# Side-chain swaps in a minibinder against RNA pyrophosphohydrolase

The target was an RNA pyrophosphohydrolase from Alphaproteobacteria.

Target sequence: MTRDPNLYRPGVGIVLLNNANHVFIGQRFEGSSEAWQMPQGGIDNGETPQEAVFRELEEEVGTCKAEIVFELESWLYYDIPPEIASRLWGGKFKGQRQKWFAMQFLGSDSDINIKTAHPEFRSWMWSPADSIPEVAIEFRRDSYKYLFQTLRENRIII

Starting minibinder: EEEEEEDEMFEFIYFYFKEMRRELRKPIKKEYKDAGGDPEKKEKVEKKKKKLDEVFAEARKEYKGNIEAAEAFIEILDDVADGKMDLDEFLEYR

This is the structural model for those sequences.
């Protein structure tokens, strides 16, 4: 890797899978009407990626009934356009880097509660994995394609 | 293409607000921990937490990911996070 990790804000992402190997996605409150995404968020100082991924699961999906079944070995890097990056976090970061986990959901749909204390999503659904890159915002599409191809190669999804 | 650029800008600002709310909650969480079992101190801290959540919920609605509209607010948030502006003062005047 030629990227300096210190210039990229660290985060985690969750491929939350049900028994049909469909993926949890949520629709955000603001932004475009097609703002569907998998749960994701930053890693706090002193937190491991594994700790952060369970915190994000609870904060955004409202349940802890899941187990990690795969951790992507590499970080996925996203560059933010310089004119935007310079205006956020005091210009400290060129972008984000995310550690991705596949997690098997162990509950039922009734355990999912997006009406958390700080809701991220206004609606949610289980989506076939093949559909996820198509709903992703453009700068994430190649990374999501790589992520799902890696999950298929490791027999985490079909 | 123009819709995808607009979505990209909203995405970055939306993430910034989400993550900044979590960052500014850290001293509030510490204050809650430091309150021990004192119900008066815990109630004060809960009011700060609620106010912080209200500020960010309103910012999300008011700016809708428009960076030019949010620029002054983003500068203030960065100053609070860097310790250049007091968090309690920020919450009182918002």
């Amino acid at each position: 890797m030629t990227r300096d990790p210190n210039l990229y804000r660290p985060g985690v992402g969750i491929v939350l899978l049900n028994n049909a190997n469909h993926v949890f996605i949520g629709q955000r409150f603001e932004g475009s009407s097609e703002a569907w995404q998998m749960p994701q968020g930053g890693i706090d100082n002193g937190e491991t990626p594994q700790e952060a991924v369970f915190r994000e699961l609870e904060e955004e999906v409202g349940t802890c009934k899941a187990e990690i079944v795969f951790e992507l070995e590499s970080w996925l890097y996203y560059d933010i356009p310089p004119e935007i990056a310079s205006r956020l976090w005091g210009g400290k970061f060129k972008g984000q880097r995310q550690k991705w986990f596949a997690m098997q959901f162990l509950g039922s749909d009734s355990d999912i509660n997006i009406k958390t204390a700080h809701p991220e999503f206004r609606s949610w659904m289980w989506s076939p994995a093949d559909s996820i890159p198509e709903v992703a915002i453009e700068f994430r599409r190649d990374s999501y394609k790589y992520l799902f191809q890696t999950l298929r190669e490791n027999r985490i999804i079909i | 293409e123009e819709e995808e650029e607009e979505d990209e800008m909203f995405e970055f600002i939306y993430f910034y607000f989400k993550e900044m709310r979590r960052e500014l909650r850290k001293p509030i969480k510490k204050e809650y921990k430091d309150a021990g079992g004192d119900p008066e101190k815990k109630e004060k801290v809960e009011k700060k937490k609620k106010k912080l959540d209200e500020v960010f919920a309103e910012a999300r609605k008011e700016y809708k990911g428009n960076i030019e509209a949010a620029e002054a607010f983003i500068e203030i948030l960065d100053d609070v996070a860097d310790g250049k502006m007091d968090l309690d003062e920020f919450l009182e005047y918002r």

All structures and outcomes below were predicted by computer, and none was measured in an experiment.

## Variant 1

Glu8Ile + Ile74Tyr came out behind the starting design in the prediction. In the binder's first helix, Ile8 kept glutamate's contacts with target Pro81 and Phe139 and added Ile84. In the third helix, Tyr74 still lay against target Leu88 and formed hydrogen bonds to the surrounding backbone. However, binder Phe12 parted from target Pro81, and binder Tyr16 from Leu88, so the new contacts may have come at the expense of existing packing. The starting sequence remained the working design.

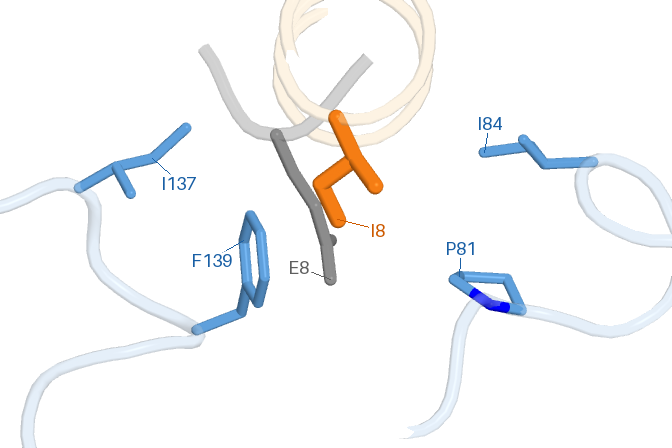
Glu8Ile, with the old side chain in gray, the new one in orange, and target Pro81, Ile84, Ile137 and Phe139 in blue. The close-ups each come from a single predicted structure, whose polar contacts are dashed; the text goes by what most predictions agree on, which may be fewer bonds.

## Variant 2

With Tyr14Trp + Phe15Pro, the modelled interface deteriorated. Trp14 preserved a hydrogen bond to target Glu120 but lost tyrosine's packing against Arg28 and Glu120. Pro15 only grazed target Gln96, where phenylalanine had rested. Proline, which lacks a backbone amide hydrogen, may also have strained the first helix. Neither swap was kept.

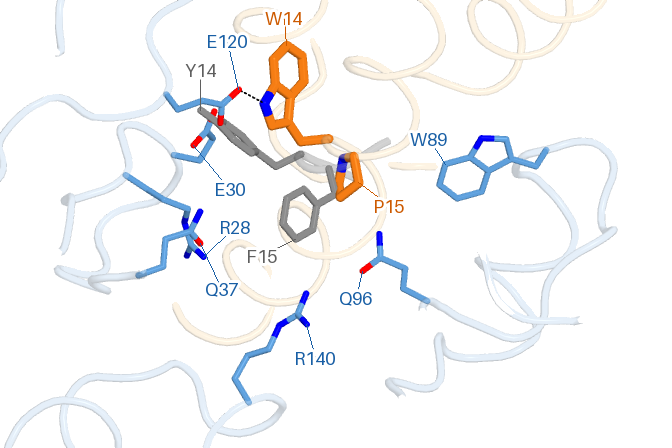
Tyr14Trp + Phe15Pro beside target Arg28, Trp89, Gln96 and Glu120.

## Variant 3

Asp53Asn + Lys64Tyr was expected to enhance affinity and became the working design. In the second helix, Asn53 retained aspartate's interactions with target His118 and added a hydrogen bond to the backbone of Ala117. At binder loop position 64, lysine had lacked a stable partner, whereas tyrosine settled against target Gly31, whose exposed backbone offered a surface for a flat ring. The two contributions were not separated.

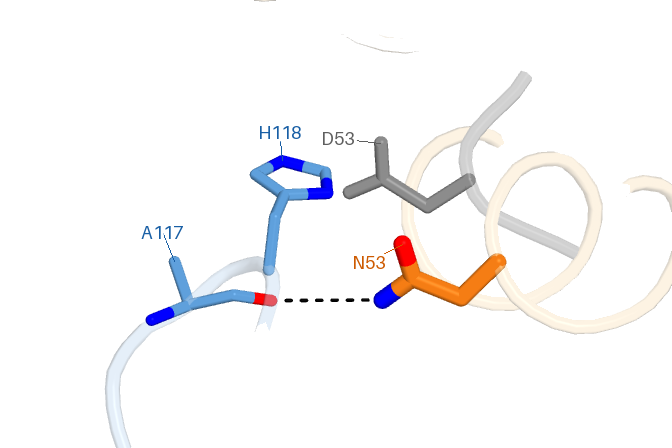
Asp53Asn with target Ala117 and His118.

## Variant 4

Asp78Gln improved the modelled interface and was carried forward. From the third helix, aspartate had touched target Trp89 and hydrogen-bonded to the backbone of Gly90. Glutamine packed against both residues and bonded to the backbone of each. Its longer reach and neutral amide, able to donate as well as accept hydrogen bonds, probably suited this target loop.

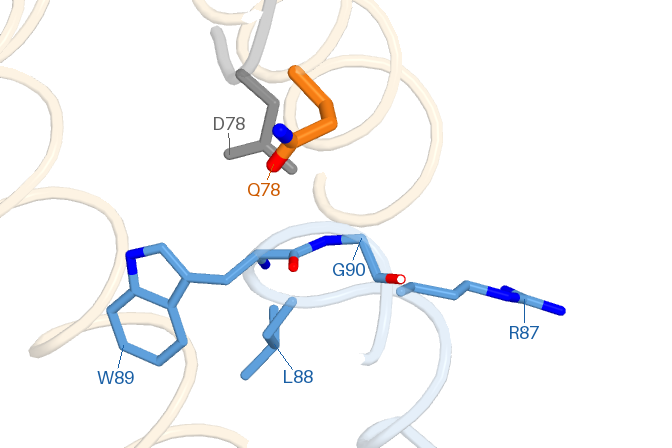
Asp78Gln alongside target Arg87, Leu88, Trp89 and Gly90.

## Variant 5

Glu5Val + Glu19Asp left predicted affinity essentially unchanged and was not adopted. Valine removed a negative charge near target Glu83 but made little contact itself. Further along the first helix, the shorter Asp19 kept the salt bridge to target Arg9, no longer approached the like-charged Glu56, and exchanged a hydrogen bond to the Gly42 backbone for one to Trp89.

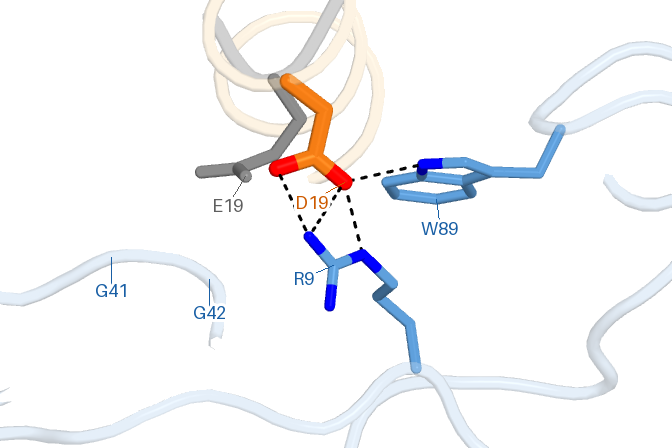
Glu19Asp near target Arg9, Gly41, Gly42 and Trp89.

## Variant 6

Glu19Asp alone also came out level in the prediction, so the working design stood. The salt bridge to target Arg9 and the exchange of hydrogen bonds both recurred. Either acid evidently served here, which suggested that Glu5Val had been roughly neutral too.

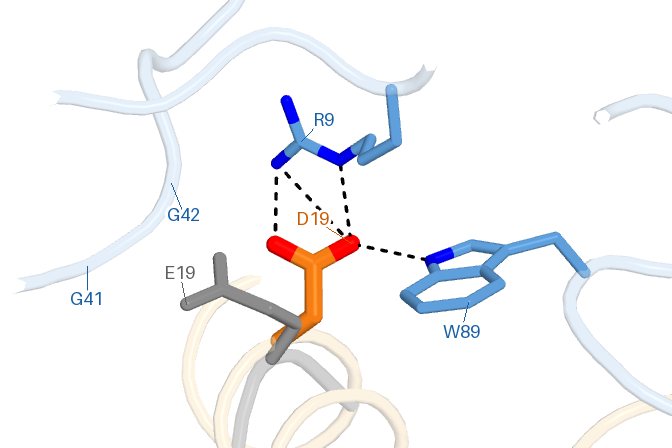
Glu19Asp shown with target Arg9, Gly42 and Trp89.

## Variant 7

Glu5Tyr + Glu71Leu was more likely to bind, by the model, and both swaps entered the working design. Tyr5 removed the charge near target Glu83 without finding a lasting contact. In the third helix, Leu71 gave up glutamate's salt bridge to target Arg87 but stayed against Ile84 and Arg87. Since removing the charge at position 5 had not visibly helped before, a better hydrophobic match at 71 was a plausible explanation, although neither swap was tested alone.

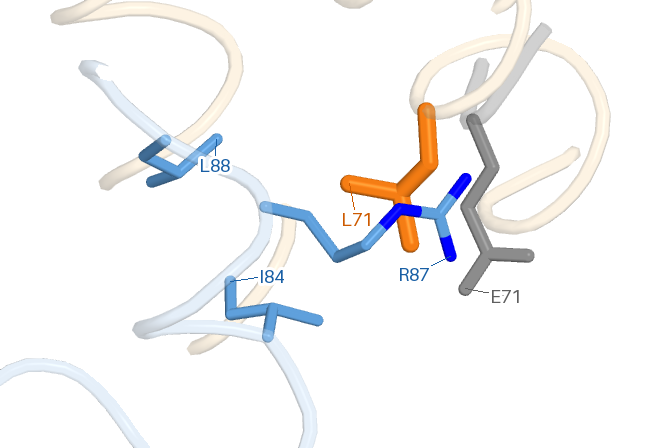
Glu71Leu next to target Ile84, Arg87 and Leu88.

## Variant 8

Tyr14Phe + Glu19Asp made no appreciable difference to the prediction and was set aside. Without its hydroxyl, the ring at binder position 14 lay against target Glu30 instead of Arg28. Asp19 again paired with target Arg9 and bonded to Trp89, though it now sat near the negatively charged Asp44. The tyrosine hydroxyl appeared dispensable in this setting.

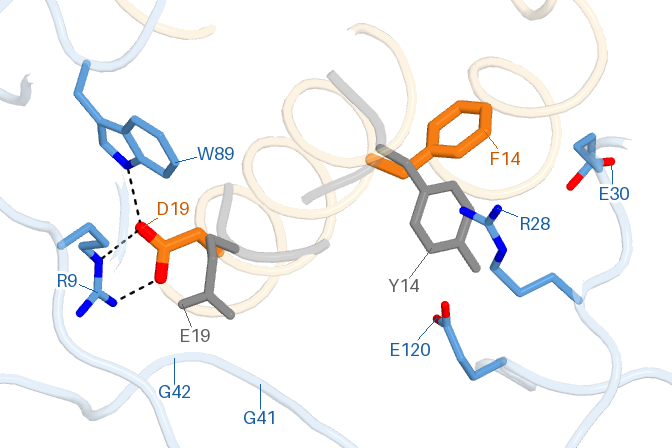
Tyr14Phe + Glu19Asp among target Arg9, Arg28, Glu30 and Trp89.

## Variant 9

Arg21Met + Arg22Asn was expected to reduce affinity and was discarded. In the first helix, Arg21 had leaned on target His118, while Arg22 had formed a salt bridge to Asp44 despite the nearby positive charge of target Arg55. Neither replacement engaged the target consistently. Binder Arg25 took up contact with His118 as binder Asn53 lost interactions there, but this apparently did not compensate.

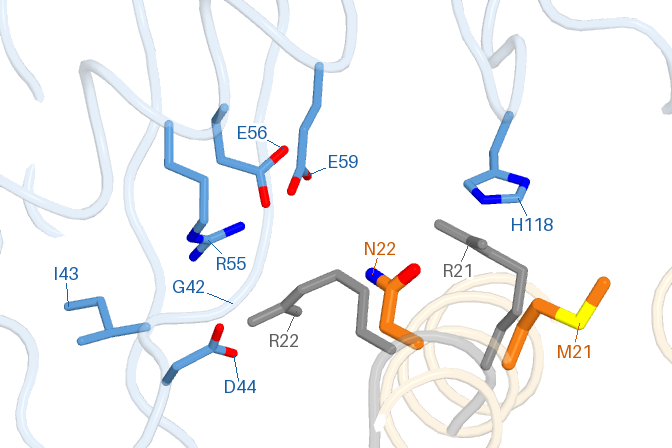
Arg21Met + Arg22Asn with target Asp44, Arg55 and His118.

## Variant 10

Glu4Thr + Glu11Trp was expected neither to help nor to hurt, and the working design was retained. Near the start of the first helix, Thr4 replaced a like-charge approach to target Glu138 with packing. Trp11 lost the salt bridge to target Arg28, kept Ile137 and Phe139, and gained packing against Gln96 and Arg140 and a hydrogen bond to Gln37. The broader contact may simply have offset the missing ion pair.

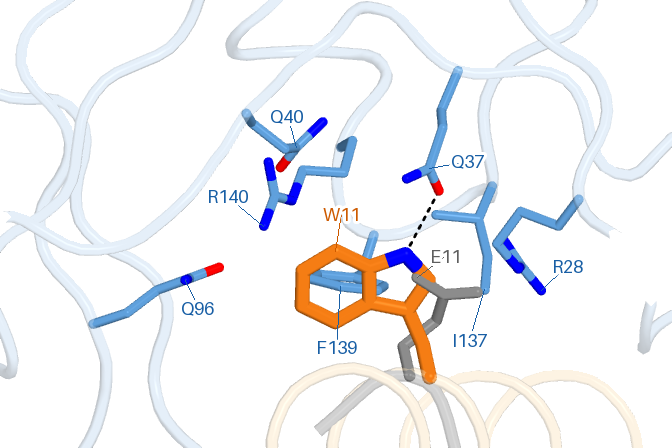
Glu11Trp amid target Arg28, Gln37, Gln96, Ile137, Phe139 and Arg140.

## Variant 11

Phe10Met + Glu19Lys was less likely to bind, by the model, and was dropped. Phe10 had only brushed target Gly31, and methionine found no regular partner. Lys19 gained a salt bridge to target Asp44, but lost the hydrogen bond to Gly42 and placed a positive charge beside Arg9. Given that aspartate had been tolerated, the charge reversal seemed the likelier cause.

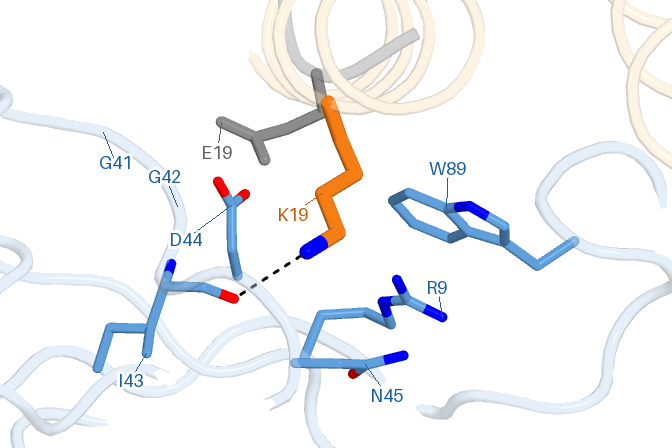
Glu19Lys near target Arg9, Gly42, Asp44 and Trp89.

## Variant 12

Phe15Ala + Tyr16His roughly matched the working design in the prediction and did not replace it. In the middle of the first helix, Ala15 kept contact with target Trp89 but no longer reached Arg9 or Gln96. His16 preserved tyrosine's packing against target Leu88 and Trp89 and added a hydrogen bond to the Trp89 backbone. Either the swaps cancelled out, or the Phe15 ring mattered less than its contacts implied.

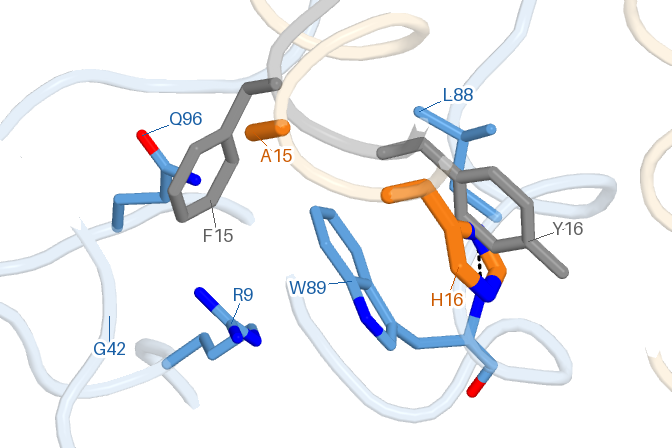
Phe15Ala + Tyr16His beside target Arg9, Leu88, Trp89 and Gln96.

## Variant 13

Lys18Leu was expected to reduce affinity sharply and was rejected. From the first helix, lysine had formed salt bridges with target Glu56 and Glu60 and a hydrogen bond to the backbone of Gln40. Leucine retained only the packing against target Glu120. This single swap strongly suggested that the acidic pocket favored a positively charged hydrogen-bond donor, a role that a hydrocarbon side chain could not fill.

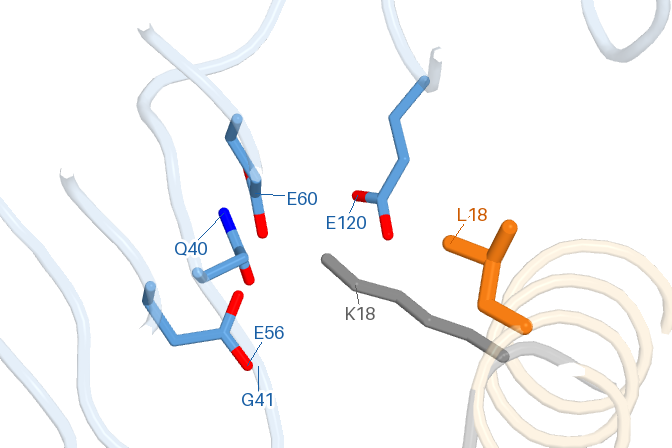
Lys18Leu with target Gln40, Glu56, Glu60 and Glu120.

## Variant 14

Lys18Leu + Lys26Pro came out behind in the prediction, leaving the working design in place. Leu18 again touched only target Glu120, and Pro26, later in the same helix, lost lysine's salt bridge to target Asp44. The contacts did not explain why the setback was smaller than with Lys18Leu alone.

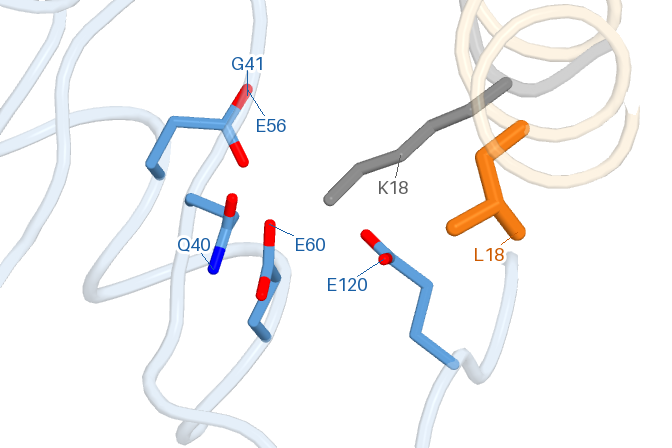
Lys18Leu among target Gln40, Gly41, Glu56, Glu60 and Glu120.

## Variant 15

Lys18Trp + Leu71Ser was expected to hurt binding and was not kept. Tryptophan lay against target His118 and Glu120 but supplied none of lysine's polar interactions. Ser71 hydrogen-bonded to target Arg87 while losing leucine's contact with Ile84. Both losses could have contributed, and the first was consistent with the effect of Lys18Leu.

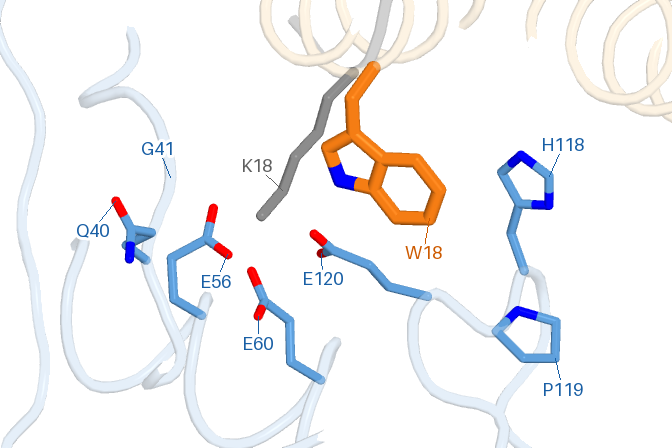
Lys18Trp alongside target Glu56, Glu60, His118 and Glu120.

## The resulting design and the target's preferences

The best design carried Glu5Tyr + Asp53Asn + Lys64Tyr + Glu71Leu + Asp78Gln. It came out far ahead of the start in the prediction, and its interface was modelled with confidence.

Final sequence: EEEEYEDEMFEFIYFYFKEMRRELRKPIKKEYKDAGGDPEKKEKVEKKKKKLNEVFAEARKEYYGNIEAALAFIEILQDVADGKMDLDEFLEYR

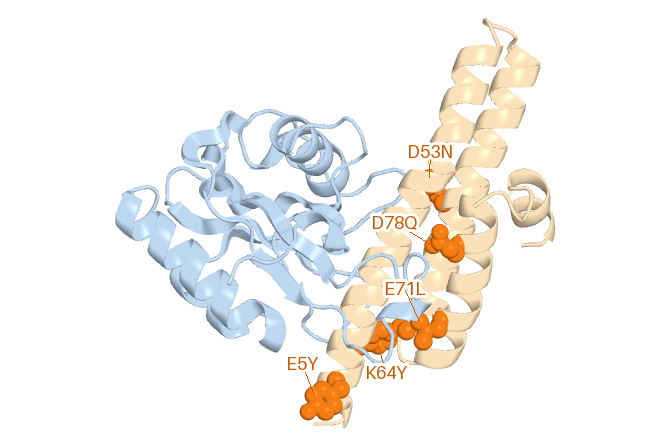
The final complex, with the target in pale blue, the binder in pale orange and the side chains that differ from the start as orange spheres.

The binder's first helix carried most of the interface. The predictions most clearly favored lysine at position 18, facing target Glu56 and Glu60. They also favored an acid of either length at 19, opposite target Arg9, and the arginine pair at 21 and 22, against target His118 and Asp44. Binder Phe12, never varied, covered target Ile80, Pro81 and Phe139. Positions 11, 14, 15 and 16 tolerated tryptophan, phenylalanine, alanine and histidine, respectively, within paired swaps.

Around this helix, the predictions favored glutamine at binder position 78, beside target Trp89. With less certain individual credit, they favored asparagine at 53 by target His118, tyrosine at 64 over target Gly31, and leucine at 71 against target Ile84, which arrived with tyrosine at 5. They disfavored designs with a hydrophobic residue at 18, a positive charge at 19, both arginines removed, or proline in the first helix.